# Shaping a nanobody against a DUF4878 protein

The target is a bacterial DUF4878 domain-containing protein.

Target sequence: MKTRGLISRQVGSYGAATVLSVLTLAVFAYSKDTGPESTVRRYHQSIIDGEISDLAKVTIGTDGAQEQLRMIVTGALRQSEGVTLGRVRQDGREAYADVVYVLPGGRGMTTLRFMVRKPNLKWKIDSEGTLRLLSRMNQFE

Starting nanobody, numbered sequentially along the chain: QVQLQESGGGLVQAGGSLRLSCAASGNTSEINGIGWYRQAPGKEREFVAAIVNEILTVYADSVKGRFTISRDNAKNTVYLQMNSLKPEDTAVYYCASVGGEYWGQGTQVTVSS

Computed backbone of the complex, before any changes:
């Protein structure tokens, strides 16, 4: 069954209460989605959904680094039958997040480690740092 | 630290094939992600393909379906099989670590019409 957002169509006699409820839900959802874990999930979800503009909101680095990382993760997702978040280690405003890609046909799993930073109020994937991690042996220390 | 050496470039007619090799030496036990980049005269260097964790392969849209990247761990070598070559594929091809820390010197690929 089709569903849609109809908030603007249904503002009636209780419009102030409706607006407050929507604002409360939006703020609550936004504040829950602020850690390095959620940043990595949103990055992957944006690629799955094809929303390229959303990727720029959750990454930092040169345009070239952001593009290269996007292409690598897109390739990983296309070759995988599942993806899950592994270990996340946070130290202050920096974190390392492991993402596990499950390969089809019982061929096992492969892990990419993401470097995530909080330069201001929001966590963002450090595209250049992540590419450096991908170029070297995976180290979970 | 790590040295990368390309080989296999040359002149080929459109529609032909070439296989590029990137041999890694030095501290190769620390090398995981290696890719191919190319630069045509007067143009910026562009990404072609990469292989990460030995099995995750990534391709630029312009080469998808025509080029295949693979890795031979016993030889510490990454290959780029280039099929259905076009004049637009003419460039110097570079092997590099993902993120650009280590680069080879490049090998010329020229595709004639």
């Amino acid at each position: 069954m089709k569903t849609r957002g109809l908030i603007s169509r249904q503002v009636g006699s209780y419009g102030a209460a409706t607006v407050l409820s929507v604002l409360t839900l939006a703020v609550f959802a936004y504040s829950k989605d602020t850690g390095p874990e959620s940043t990595v999930r949103r990055y992957h979800q944006s690629i799955i959904d094809g929303e390229i503009s959303d990727l720029a909101k959750v990454t930092i680095g040169t345009d070239g680094a952001q593009e290269q990382l996007r292409m690598i993760v897109t390739g990983a997702l296309r070759q995988s039958e599942g993806v899950t978040l592994g270990r996340v280690r946070q130290d202050g405003r920096e974190a390392y997040a492991d993402v596990v890609y499950v390969l089809p046909g019982g061929r096992g799993m492969t892990t990419l480690r993401f470097m995530v930073r909080k330069p201001n109020l929001k966590w963002k994937i450090d595209s250049e740092g992540t590419l450096r991690l991908l170029s070297r042996m995976n180290q979970f220390e | 630290q790590v040295q990368l050496q390309e080989s296999g470039g040359g002149l080929v007619q459109a529609g032909g094939s070439l296989r590029l090799s990137c041999a890694a030496s030095g501290n190769t036990s620390e090398i995981n992600g290696i890719g191919w980049y190319r630069q045509a005269p007067g143009k910026e260097r562009e990404f072609v393909a990469a292989i990460v964790n030995e099995i995750l392969t990534v391709y630029a849209d312009s080469v998808k379906g025509r080029f295949t990247i693979s890795r031979d761990n016993a030889k510490n070598t990454v290959y780029l099989q280039m099929n259905s070559l076009k004049p637009e594929d003419t460039a110097v091809y570079y092997c590099a670590s993902v993120g650009g820390e280590y680069w080879g010197q490049g090998t010329q690929v020229t595709v004639s019409s």

Every structure and binding effect described here is predicted by computer rather than measured at the bench.

## The CDR2 and CDR3 contacts

We begin in the nanobody's CDR2 with I55V and L56I. Ile55 rests against the target's Leu103 and Thr110, and Leu56 against its Ala76, Thr110 and Leu112. Predicted binding is improved, and this variant becomes the current lead. Both new residues keep the same partners, so the gain may lie in a closer fit at either position.

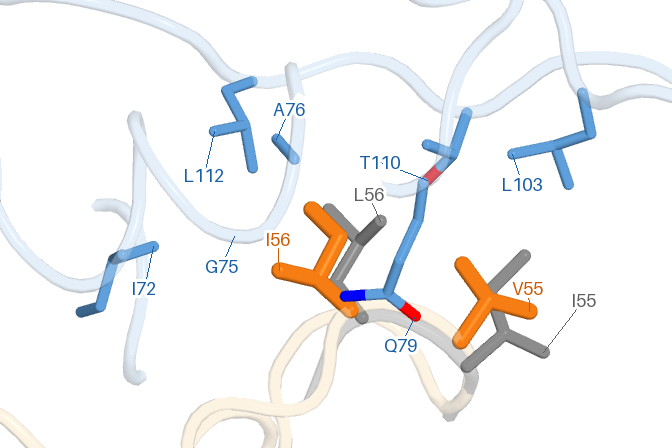
I55V and L56I, with old side chains in gray, new ones in orange, and target residues including Ala76, Leu103, Thr110 and Leu112 in blue. In every panel, a dashed line is a polar contact in that particular model; the discussion ignores those that don't recur across predictions.

In CDR3, G99F replaces a glycine whose backbone hydrogen-bonds to the target's Gln68. The variant ranks worse than the current lead, so glycine stays. The ring reaches the target's Glu128, Leu131 and Arg132, and the backbone bonds to Ser135 instead. Accommodating the ring may cost more than those contacts return.

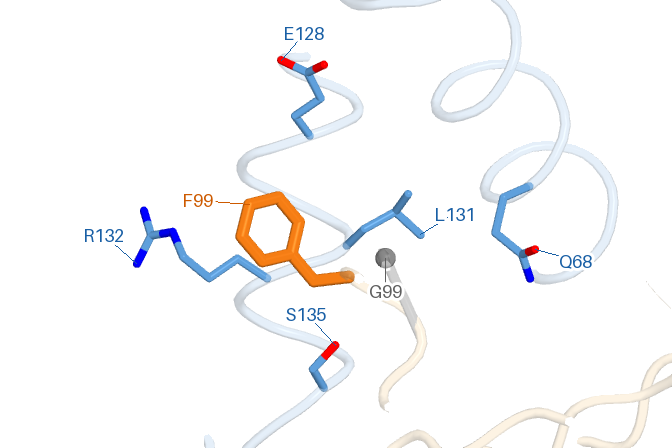
G99F near the target's Gln68, Glu128, Leu131, Arg132 and Ser135.

Next, V58H changes a valine lying against the target's Met71 and Ile72. The modelled interaction gets much weaker. Histidine keeps Met71 but loses Ile72, which suggests that a larger, polar ring fits this greasy patch poorly.

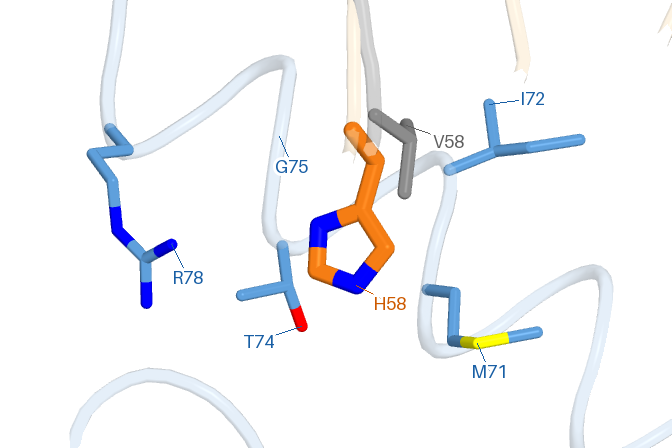
V58H beside the target's Met71 and Ile72.

Now take V98T, where the valine touches the target's Ile72 and Leu131. This variant underperforms in silico. Threonine trades that packing for hydrogen bonds to the target backbone at Leu131 and Ser135. The two side chains have similar shapes, so lost hydrophobic contact is the likely cause.

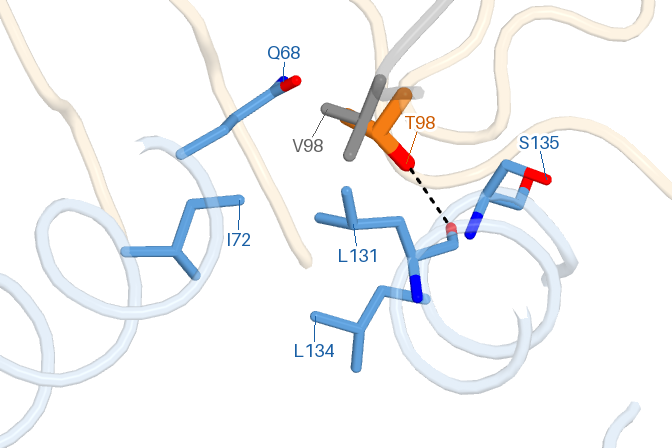
V98T among the target's Ile72, Leu131 and Ser135.

V98D puts a charge in place of that same valine. Predicted binding is sharply reduced. The variant has no reliable modelled arrangement to read contacts from, but burying a carboxylate among hydrophobic residues would plausibly cost even more than burying a hydroxyl.

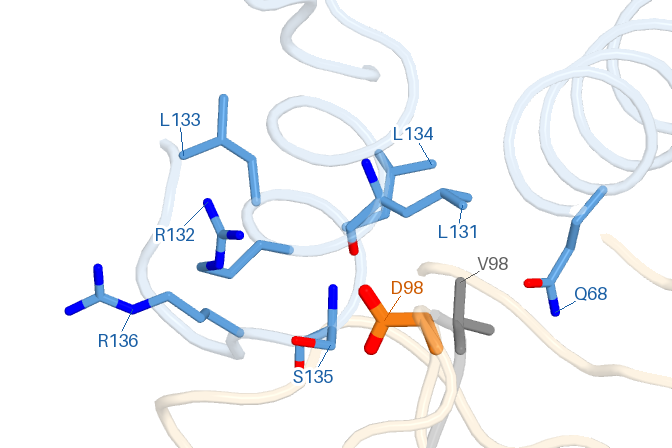
V98D laid onto the current lead's pose, near the target's Leu131, Leu134 and Ser135.

## The CDR1 and CDR2 contacts

We turn to N32Y with I56L. In CDR1, Asn32 hydrogen-bonds to the target backbone at Leu134 and Ser135 and leans on Arg136 and Met137, while Ile56 meets the target's Ala76, Thr110 and Leu112. The pair is expected to hurt. Tyrosine retains only the backbone bond to Ser135, and leucine lets go of Thr110. Either loss could be responsible.

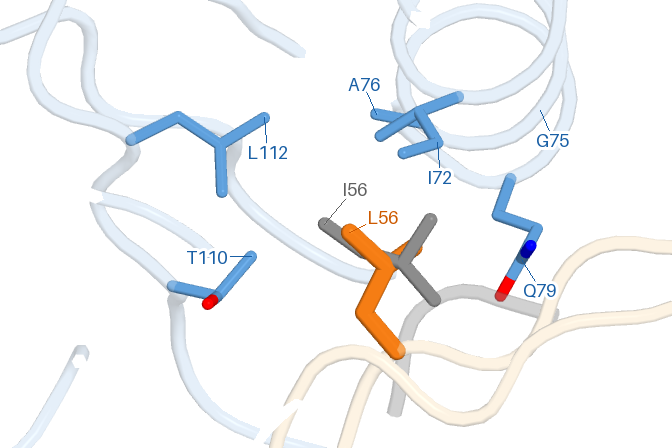
I56L near the target's Ala76, Thr110 and Leu112.

The same reversal, I56L, now comes with V52P, at a valine touching the target's Ile72. This variant ranks worse. Both positions keep their partners, but the nanobody's Asn32 and Asn53 lose bonds to the target backbone at Leu134 and Thr111. Proline may distort the loop, though we cannot separate its effect from leucine's.

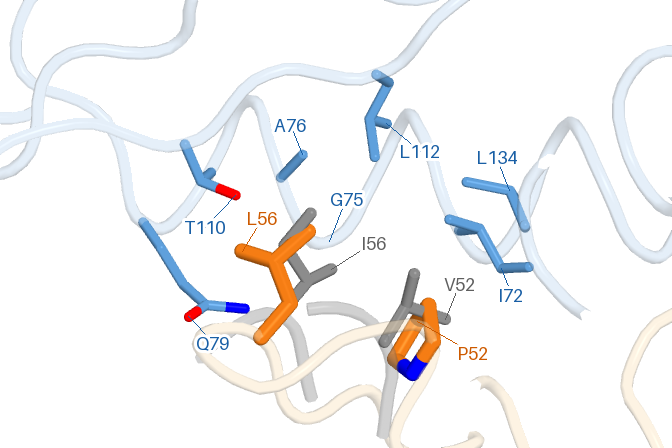
V52P and I56L with the target's Ile72, Ala76, Thr110 and Leu112.

What about G33V? The nanobody's Gly33 bonds, backbone to backbone, with the target's Leu134. The modelled interaction gets weaker. Valine touches Leu134 and Ser135, but the hydrogen bond disappears, probably because a side chain holds the backbones apart.

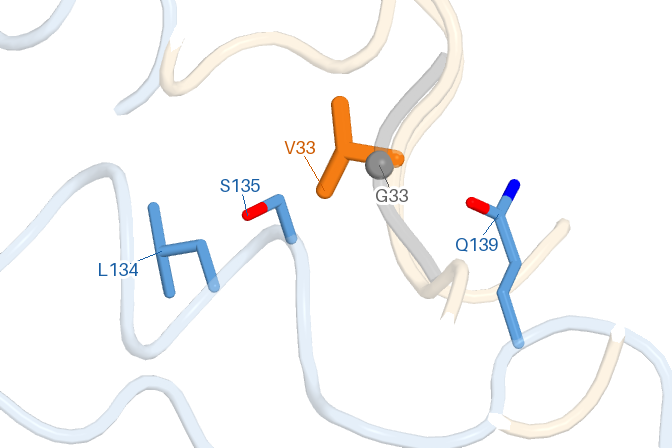
G33V beside the target's Leu134 and Ser135.

Nearby, I31F replaces an isoleucine that only grazes the target's Ser135 and Met137. It outperforms the current lead in silico, and we carry it forward. Phenylalanine is just as peripheral, but the nanobody's Asn32 gains a bond to the target backbone at Arg136, while its Val98 and Glu101 pick up the target's Leu134 and Arg132. The benefit may be indirect, through how the loops sit.

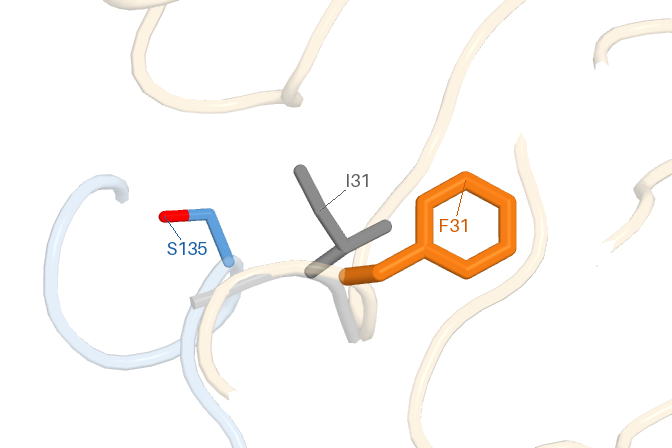
I31F near the target's Ser135.

## Around the target's Ser135 and Ile72

Consider N32T with S97N. Asn32 engages the target from Leu134 to Met137, whereas Ser97 in CDR3 hardly reaches the target's Ser135. The variant ranks far worse. Asn97 now bonds to Ser135, but Thr32 gives up Ser135 and Arg136, and the nanobody's Ser29 loses a backbone bond to Met137. Those CDR1 losses plausibly outweigh the new bond.

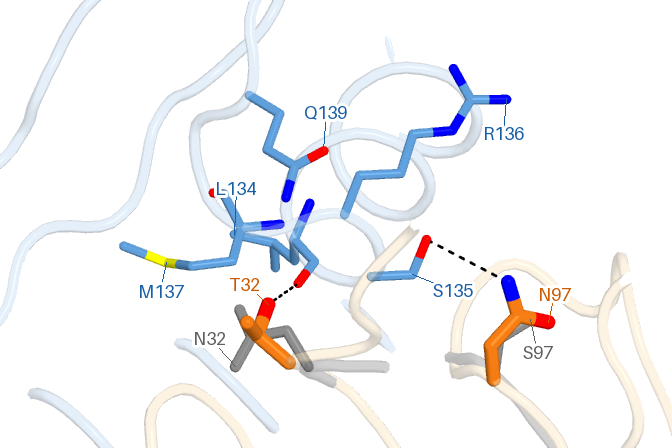
N32T and S97N along the target's Leu134, Ser135, Arg136 and Met137.

Back in CDR2, we have E54N with V58A. Glu54 has no lasting contact with the target, and Val58 sits on the target's Met71 and Ile72. Predicted binding is improved, and both changes join the current lead. Ala58 keeps both partners, while Asn54 remains unengaged. The nanobody's Phe47, Ala50 and Val55 gain contacts with the target's Gln68, Ile72 and Gln79, respectively. A smaller side chain may let this face settle closer, although removing a negative charge could also matter.

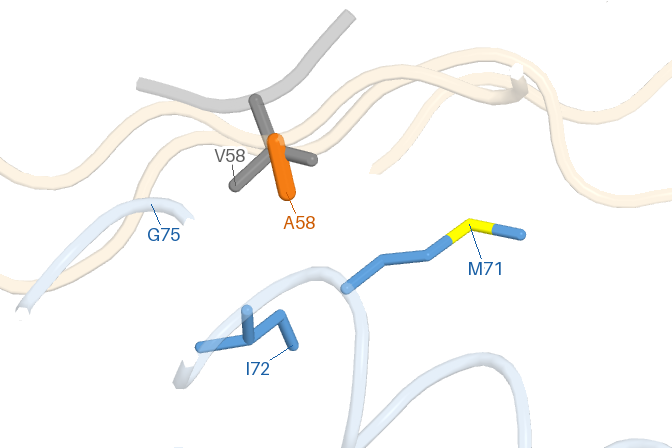
V58A against the target's Met71, Ile72 and Gly75.

Now comes G33D with E101M. Gly33 has its backbone bond to the target's Leu134, and Glu101 touches the target's Arg132, bonds to Ser135 and forms a salt bridge with Arg136. The combination underperforms in silico. Asp33 touches Leu134 without the bond, Met101 finds no stable partner, and the nanobody's Asn32 loses hydrogen bonds too. Both backbone crowding and the missing charge pair are reasonable suspects.

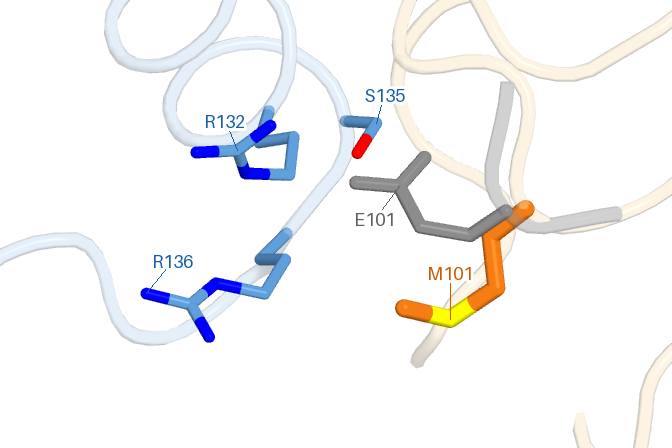
E101M near the target's Arg132, Ser135 and Arg136.

S29T and A50W alter a serine that brushes the target's Met137 and an alanine resting on its Ile72. Predicted binding is reduced. Thr29 makes no consistent contact. Trp50 spreads across the target's Gln68, Met71 and Ile72, while the nanobody's framework residues Tyr37 and Phe47 lose their packing against Gln68. The large ring seems to displace its neighbours.

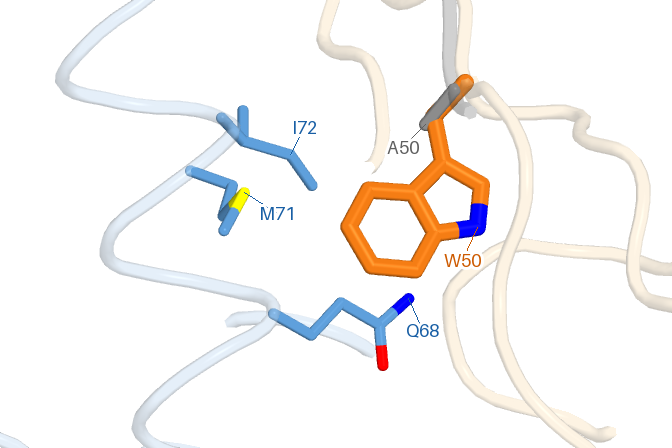
A50W with the target's Gln68, Met71 and Ile72.

Next is I56A with S97R. Ile56 spans the target's Ala76, Thr110 and Leu112, and Ser97 skims its Ser135. The modelled interaction gets far weaker. Ala56 reaches only Ala76. Arg97 bonds to Ser135, but the nanobody's Val98 and Gly99 lose their backbone bonds to the target. A gap at position 56 is a likely cost, perhaps compounded by crowding in CDR3.

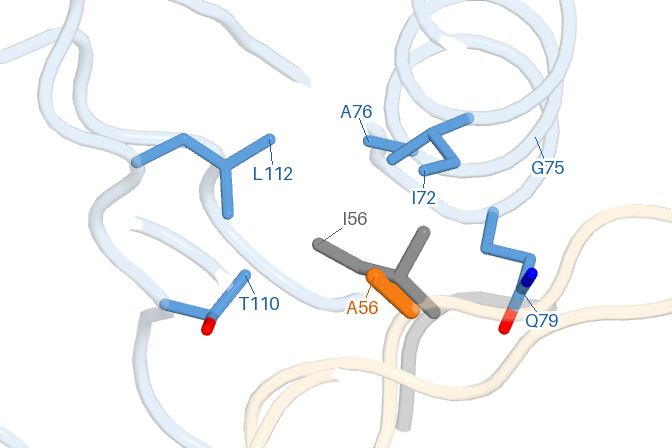
I56A facing the target's Ala76, Thr110 and Leu112.

With N32D and Y59R, we change the asparagine bonded to the target's Leu134 and Ser135, and a tyrosine in marginal contact with its Met71. These changes are expected to hurt. Arg59 stays marginal, and Asp32 keeps everything except the bond to the Leu134 backbone. Aspartate's side chain cannot donate a hydrogen bond as asparagine's does, which may explain the result.

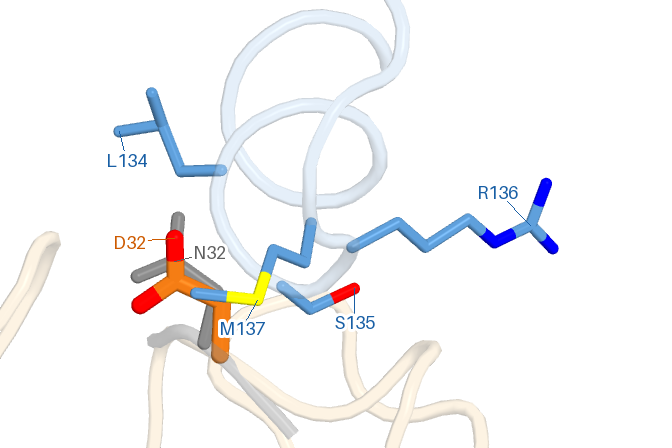
N32D beside the target's Leu134, Ser135, Arg136 and Met137.

Y59F and S97P change residues that scarcely meet the target's Met71 and Ser135, respectively. Predicted binding is essentially unchanged, and the current lead stands. Both new residues remain at the fringe. The nanobody's Val98 and Gly99 lose backbone bonds, while its Phe31 gains one to the target's Ser135, so the effects may roughly cancel.

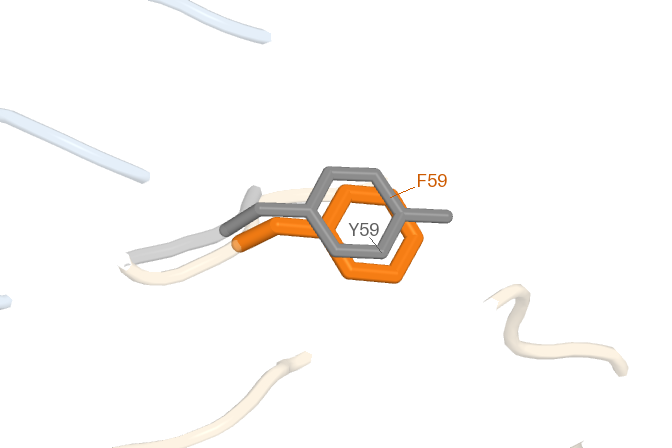
Y59F, with no target residue close enough to be drawn.

## The whole interface

The best design overall carries I31F, E54N, I55V, L56I and V58A. It ranks far better than the starting nanobody, and its interface is predicted with confidence.

Its sequence is: QVQLQESGGGLVQAGGSLRLSCAASGNTSEFNGIGWYRQAPGKEREFVAAIVNNVITAYADSVKGRFTISRDNAKNTVYLQMNSLKPEDTAVYYCASVGGEYWGQGTQVTVSS

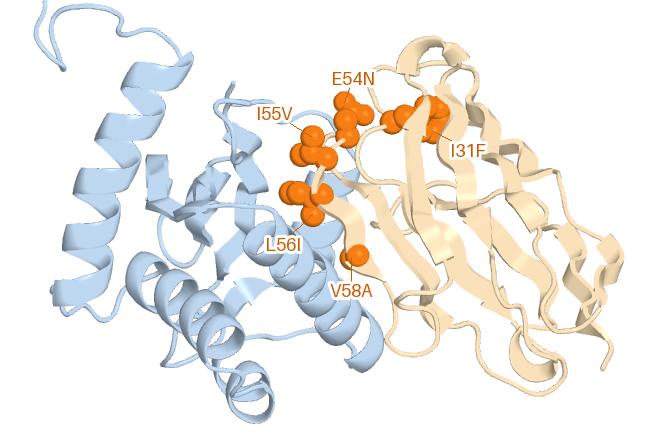
The final complex, with the target in pale blue, the nanobody in pale orange, and side chains that differ from the start as orange spheres.

So what does this target want from a binder? Along its Leu134 to Met137 stretch, the predictions favor close backbone pairing, with asparagine at nanobody position 32, glycine at 33 and phenylalanine alongside at 31. In CDR3, they favor hydrophobic Val98, glycine at 99, and probably an acidic residue at 101 opposite the target's Arg136.

In CDR2, they favor compact hydrophobic side chains: Val55 and Ile56 around the target's Thr110, and Ala50, Val52 and Ala58 over its Ile72. The nanobody's Tyr37, Phe47, Asn53 and Thr57 complete the modelled interface, but no variant tests them.

The predictions argue against polar residues at 98, bulk at 50, 58 or 99, a side chain at 33, and trimming 56 to alanine. We should hold the lessons from single changes most firmly, since paired changes share their outcomes. Across these variants, a new contact seldom pays when it displaces an existing one.